User: What surface does this 77-residue minibinder cover on its target, the putative anti-sigma-B factor antagonist from Legionella?

Target: MTTIKFKPETNLTFKTVVTVRNQLYQAMAESPAEKFCLDLSAVNHCDSAGLALIIEARKLCKQKNKIFDVVGISPETQSLAEFCGVKSLLQFA

Starting binder: SEEEDVEELKQLLKLILGFVEAKGEKSKEEVKKMLEKLGKMFKNSKKARKILEKVLHTFVKGSLEEFKKLVEEIIND

In silico complex, binder last:
Amino acid sequence: MTTIKFKPETNLTFKTVVTVRNQLYQAMAESPAEKFCLDLSAVNHCDSAGLALIIEARKLCKQKNKIFDVVGISPETQSLAEFCGVKSLLQFA
Amino acid sequence: SEEEDVEELKQLLKLILGFVEAKGEKSKEEVKKMLEKLGKMFKNSKKARKILEKVLHTFVKGSLEEFKKLVEEIIND
């Protein structure tokens, strides 16, 4: 099983999310890997636009028959996901 | 440029559309806040602002289905 590991090094916010989205699409297009791992351990701040990007990444993986995994989610991001009611969609621990 | 702003807005609207599709009616309060933040972000772009005014109006006054249809039209234009 091969894995794409994508690790953004910036915040995931309304101001950055389009740039990160383009990088994510490029990473996914460049590899035939069976699994996509979104590593958020370098992300210090994530707002609702960031959550929307994570949700889109999950949907894209489903469309391409890839296993989607997200790791390194901060406690603040987990709380935001829980507040927004999307925690189960993001498959947090 | 105005055209670059519109393209950025379309990508953000696609993300918001995905959020709406994931949560349905429960997304309304958060999506309204997201659309208002986009309004501030693009306040100096005439084309993007006009698009957002129509999108926000449809979101507030119309149904979620009408909102989704409008956003899909904008994204594919």

Advisor: It covers a largely helical, nonpolar face that includes target V18, A52, I55 and C84, along with charged R21 and K59 and the loop residue F14. The binder meets it with its first two helices. All structures and outcomes here are computed predictions, with nothing measured at the bench.

User: I'm worried that swapping binder K to L at position 37 and M to R at position 41 might wreck binding. Should I be?

Advisor: Both original residues lie in helix 2, against target F14. Yes, binding is predicted to worsen greatly. No reliable bound arrangement emerges. Arginine may cover the aromatic ring less well than methionine, but either swap could be responsible.

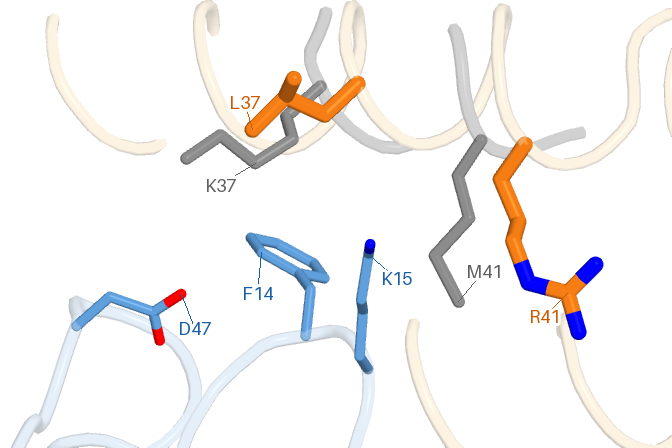
K to L at position 37 and M to R at position 41 near target F14, K15 and D47, with old side chains gray, new ones orange and target residues blue. Each close-up shows one of several predicted models, with close polar atoms joined by dashes; some don't hold up in repeat predictions, and the text doesn't count them.

User: Rate E to V at position 8 with F to I at position 19: helps, hurts, or neutral?

Advisor: In helix 1, binder E8 grazes target V18, while F19 rests on target A52, I55 and C84. The pair hurts badly in the prediction, leaving the binder's placement uncertain. Both replacements branch near the backbone, which may strain the helix.

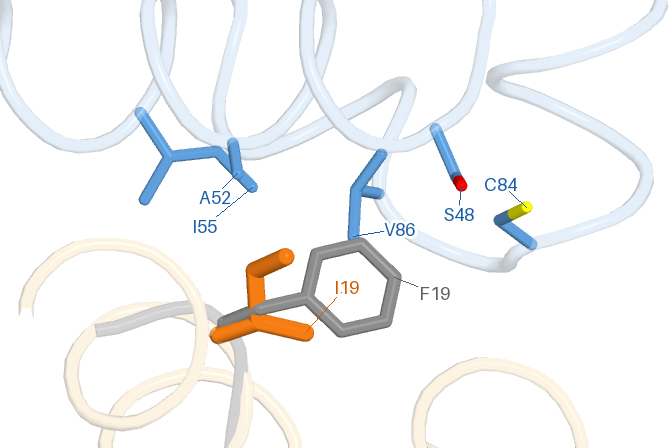
F to I at position 19, overlaid on the earlier pose, near target A52, I55 and C84.

User: Rank M to L at position 34 against the current lead.

Advisor: Binder M34, in helix 2, touches target F14 and S48. The lead, still the starting design, is predicted to bind far more strongly. The variant has no dependable pose, suggesting that this spot needs methionine's flexible reach as well as its nonpolar character.

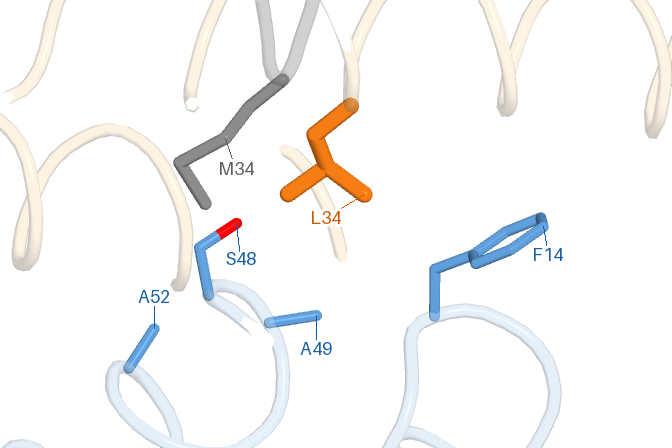
M to L at position 34 beside target F14 and S48.

User: What do L to S at position 12 and F to M at position 19 do to affinity?

Advisor: Binder L12 covers target V18, and F19 meets target A52, I55 and C84. The swaps sharply reduce predicted affinity, and no convincing complex forms. Small, polar serine may leave V18 exposed, though its effect isn't isolated.

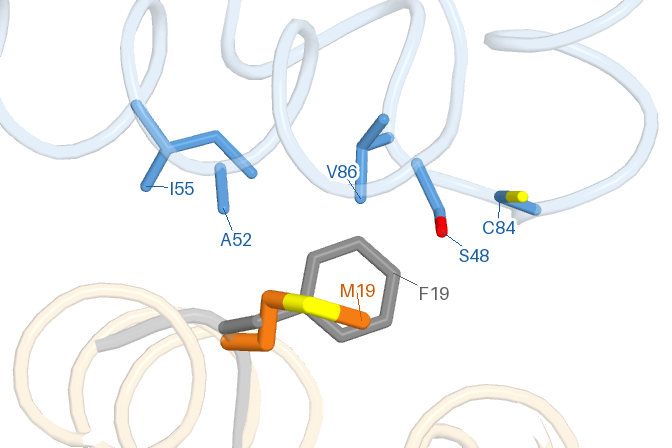
F to M at position 19, overlaid on the earlier pose, near target A52, I55 and C84.

User: What's the verdict on K to R at position 23 with L to H at position 38?

Advisor: Binder K23, in helix 1, lies against target C84, G85 and V86; L38, in helix 2, meets target F14. Very unfavourable, with much weaker predicted binding. The new contacts can't be trusted. Histidine may be too polar beside F14, but arginine could also contribute.

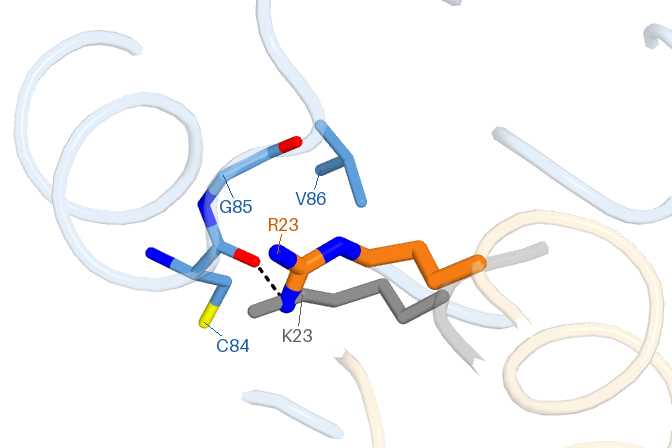
K to R at position 23 beside target C84, G85 and V86.

User: Is binding preserved, improved, or reduced following L to I at position 15 and K to M at position 23?

Advisor: Binder L15, in helix 1, nestles among target V17, R21, A52, L53 and E56, while K23 meets target C84 through V86. Predicted binding is greatly reduced, with no settled placement. Isoleucine's branching may fit that pocket poorly, though this round can't separate the swaps.

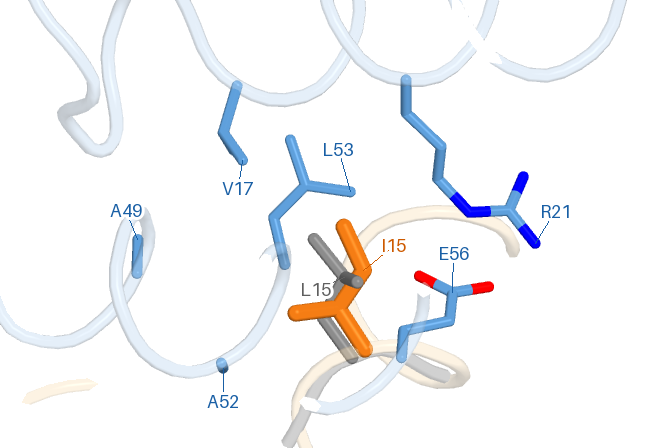
L to I at position 15 among target V17, R21, A52, L53 and E56.

User: Should I worry about Q to S at position 11 with K to V at position 23?

Advisor: Binder Q11 touches target V18 and hydrogen-bonds to target R21; K23 lies along target C84 through V86. No, predicted binding is about the same, and the lead stays. Serine keeps only the hydrogen bond and valine only the C84 contact. A new salt bridge from binder K37 to target D47 may offset the lost packing.

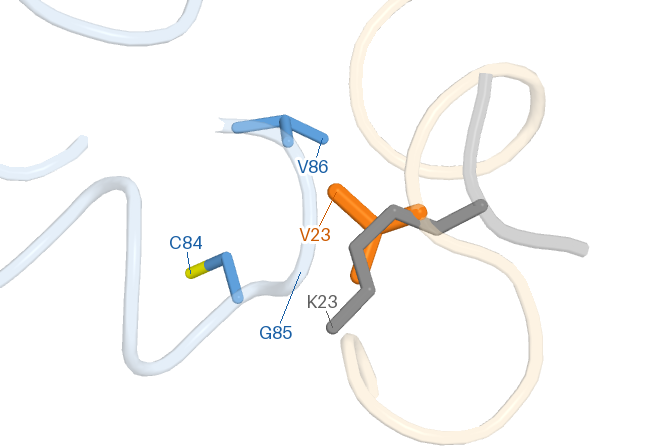
K to V at position 23 beside target C84, G85 and V86.

User: Does K to Y at position 23 help, hurt, or do neither?

Advisor: This replaces the same lysine beside target C84, G85 and V86. It hurts predicted binding. Tyrosine rests on target I55 and V86 instead, perhaps because its rigid ring can't follow lysine's path.

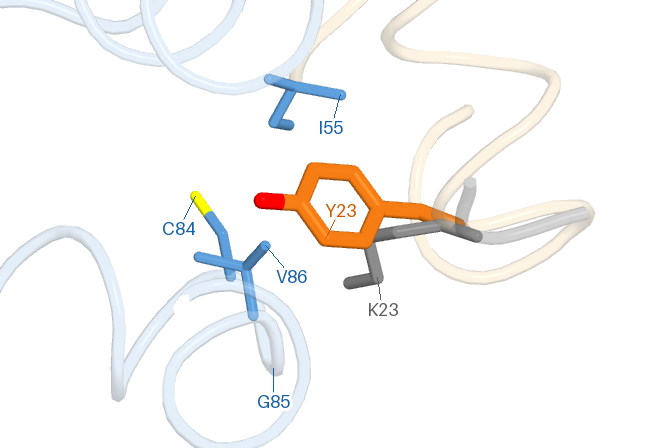
K to Y at position 23 near target I55, C84 and V86.

User: How does K to M at position 23 alone rank against the current lead?

Advisor: Again the lysine starts against target C84 through V86. The variant is predicted to bind more strongly and becomes the current lead. Methionine only brushes target C84 and V86, while binder A22 gains contact with target I55. A flexible, uncharged chain may let the helix settle better. This also points to isoleucine at position 15 as the problem in the earlier pair.

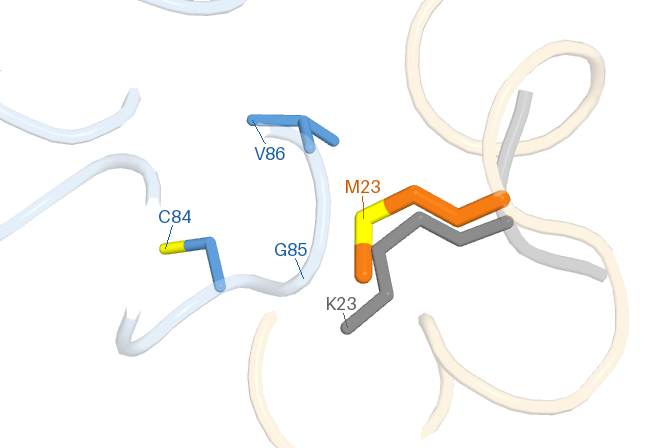
K to M at position 23 beside target C84, G85 and V86.

User: What does L to V at position 15 do to affinity?

Advisor: Binder L15 occupies the pocket lined by target V17, R21, A52, L53 and E56. Predicted affinity drops steeply, and the docking becomes uncertain. Valine is shorter and, like isoleucine, branches early, so it probably can't fill the space as leucine does.

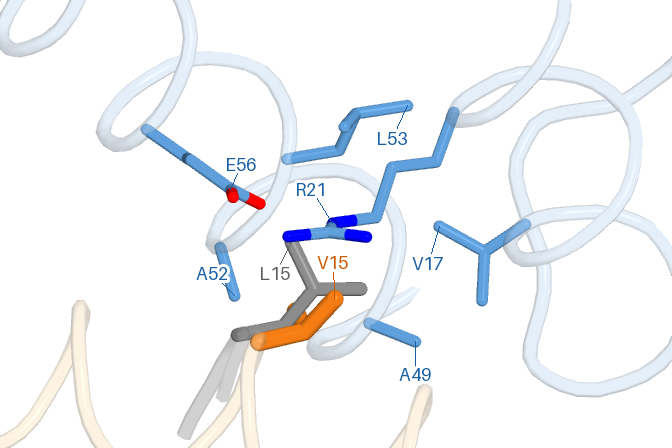
L to V at position 15 among target V17, R21, A52 and L53.

User: What's the verdict on K to Y at position 37?

Advisor: Binder K37 leans on target F14. Unfavourable, with weaker predicted binding. Tyrosine still touches F14, so the contacts don't explain the loss.

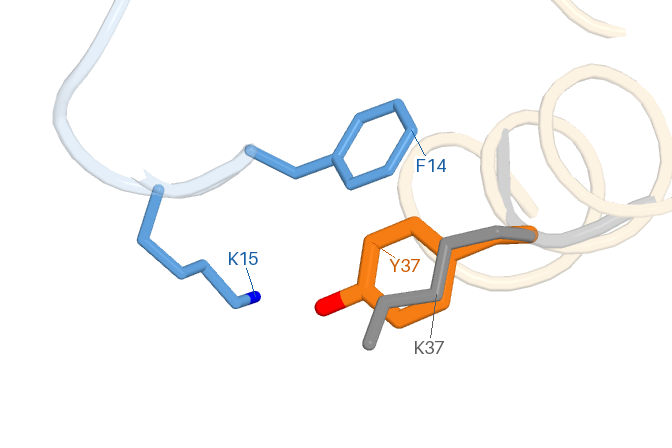
K to Y at position 37 near target F14 and K15.

User: Is binding preserved, improved, or reduced after E to K at position 7 and V to A at position 20?

Advisor: Both sit in helix 1 without consistently touching the target. Predicted binding is greatly improved, and both swaps join the current lead. Neither new residue makes lasting contact either. Alanine may stabilize the helix, or the charge reversal may help, but neither can be credited alone.

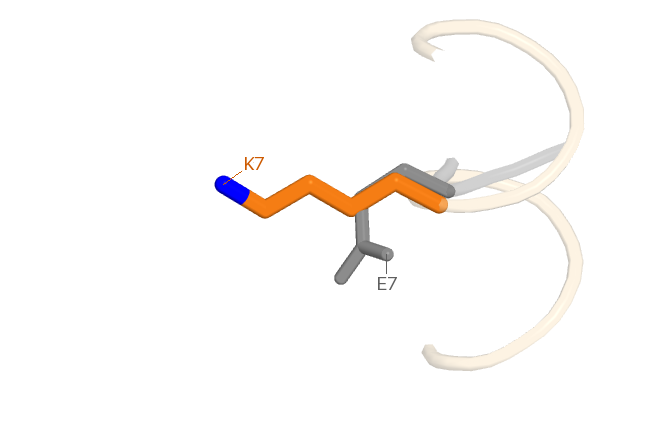
E to K at position 7, with no target residue close enough to draw.

User: Could E to R at position 8 with Q to M at position 11 damage binding?

Advisor: In the current lead both rest on target V18, and Q11 hydrogen-bonds to target R21. Yes, binding is predicted to worsen. Arginine hydrogen-bonds to the backbone of target F14 and K15, while methionine keeps V18 but loses the R21 bond. That loss may matter, since serine kept the bond in a neutral round, though both results involve a second swap.

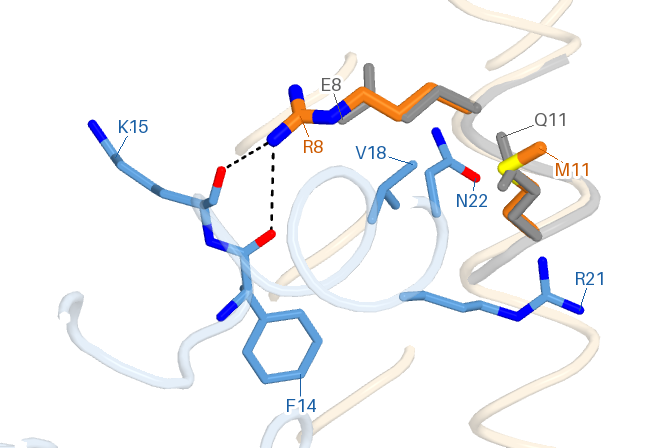
E to R at position 8 and Q to M at position 11 near target F14, K15, V18 and R21.

User: Rate F to L at position 19: helps, hurts, or neutral?

Advisor: Binder F19 now contacts target L51, A52, I55 and C84. The swap helps predicted binding and is carried forward. Leucine keeps just L51 and A52, and binder A22 loses target I55. Despite touching less, leucine may fit this nonpolar patch more comfortably. The earlier isoleucine and methionine came with other swaps, so they aren't clean comparisons.

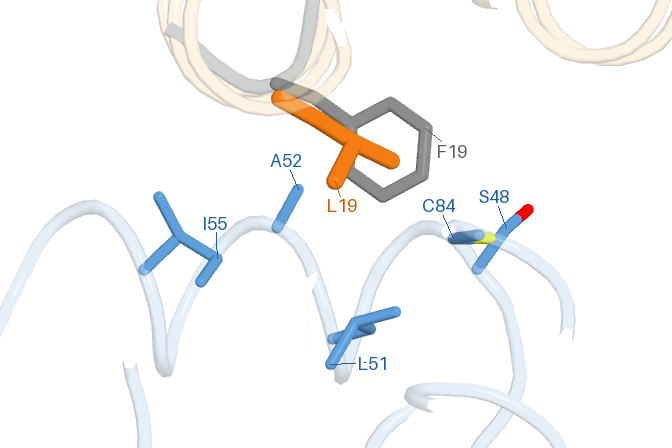
F to L at position 19 near target L51, A52, I55 and C84.

User: Which ranks higher, L to I at position 56 or the current lead?

Advisor: Binder L56 sits in helix 3, with no persistent target contact. Neither; they look equivalent in the prediction, so the lead stays. Isoleucine also remains off the interface, which probably makes the change easy to tolerate.

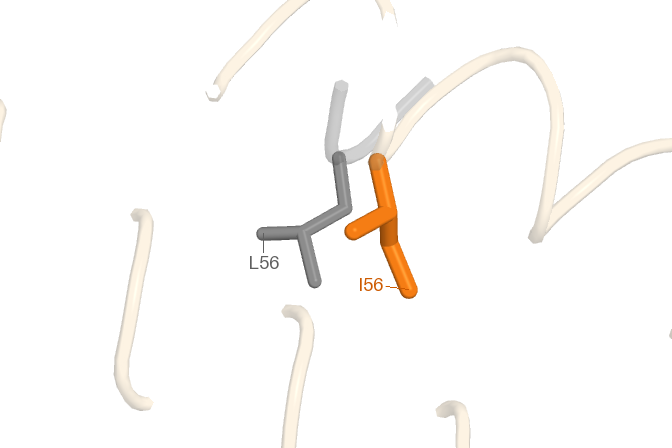
L to I at position 56, with no target residue close enough to draw.

User: What does L to Y at position 15 do to affinity?

Advisor: This is the leucine enclosed by target V17, R21, A52, L53 and E56. The swap greatly reduces expected affinity, leaving no credible bound pose. Tyrosine is probably too bulky for a pocket that seems selective for leucine's shape.

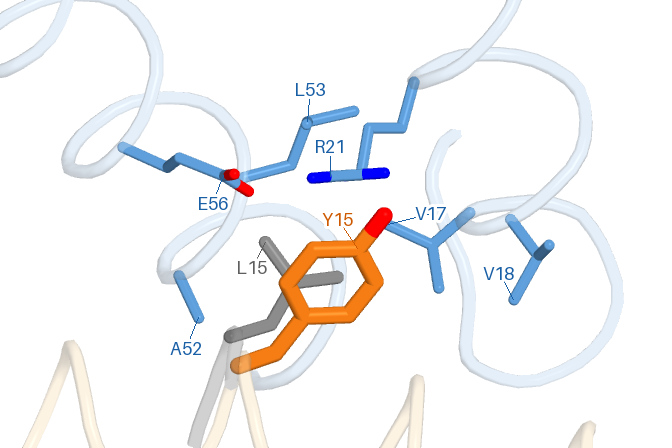
L to Y at position 15 among target V17, R21, A52, L53 and E56.

User: What's the verdict on K to V at position 37 with M to F at position 41?

Advisor: Both original residues touch target F14. Unfavourable: modelled binding weakens. Both replacements still meet F14, and phenylalanine also reaches target K15, so the contacts offer no clear cause.

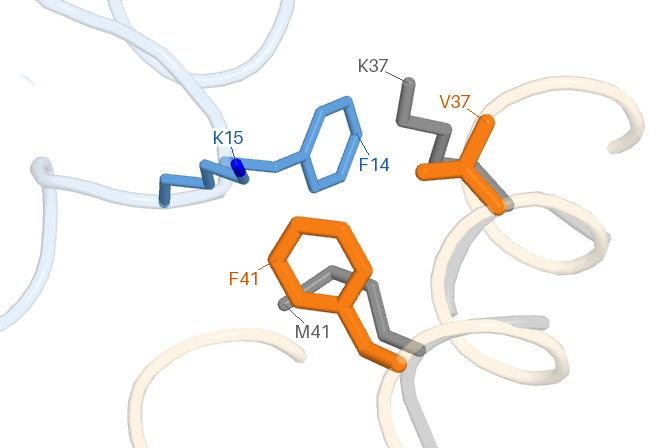
K to V at position 37 and M to F at position 41 near target F14 and K15.

User: Is binding preserved, improved, or reduced following L to P at position 12?

Advisor: Binder L12 sits within helix 1, against target V18. Predicted binding is severely reduced. Proline still touches V18, but binder E8 loses it, and binder A22 regains target I55. Proline lacks a backbone hydrogen-bond donor and likely distorts the helix.

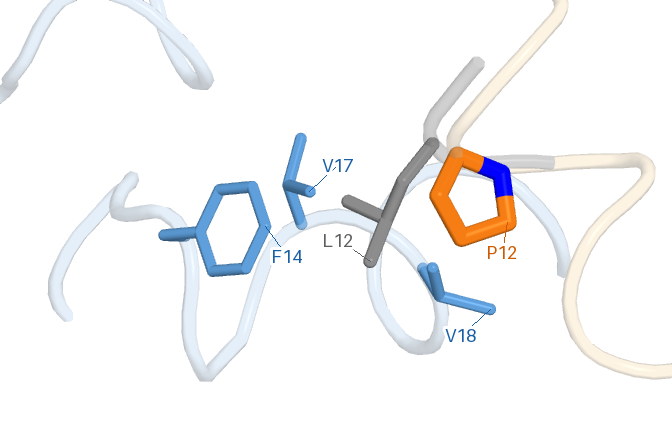
L to P at position 12 near target F14, V17 and V18.

User: Which design is best overall?

Advisor: The one carrying E to K at position 7, F to L at position 19, V to A at position 20 and K to M at position 23. It is predicted to be far better than the start, with a confidently modelled interface.

Final binder: SEEEDVKELKQLLKLILGLAEAMGEKSKEEVKKMLEKLGKMFKNSKKARKILEKVLHTFVKGSLEEFKKLVEEIIND

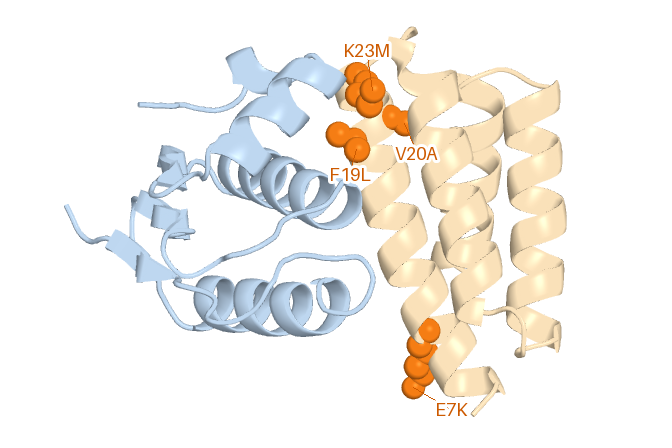
The final complex, with the target pale blue, the binder pale orange and side chains that differ from the start as orange spheres.

User: So what does this target want from a binder?

Advisor: Along helix 1, the predictions favor leucine at position 15 in the pocket around target V17 and L53, leucine at 19 on target L51 and A52, and flexible, uncharged methionine at 23 by target C84. Binder E8, Q11 and L12 cover target V18. A hydrogen-bonding side chain at 11 seems worth keeping for target R21, and binder E21 forms a salt bridge with target K59, though no swap tests it.

In helix 2, they favor keeping M34, K37, L38 and M41 around target F14, while the untested binder E30 hydrogen-bonds to target S48. Off the interface, binder K7 and A20 are favored as a pair.

They argue against reshaping position 15, proline at 12, leucine at 34 and tyrosine at 23 or 37. Fit appears to matter more here than added bulk or extra contacts.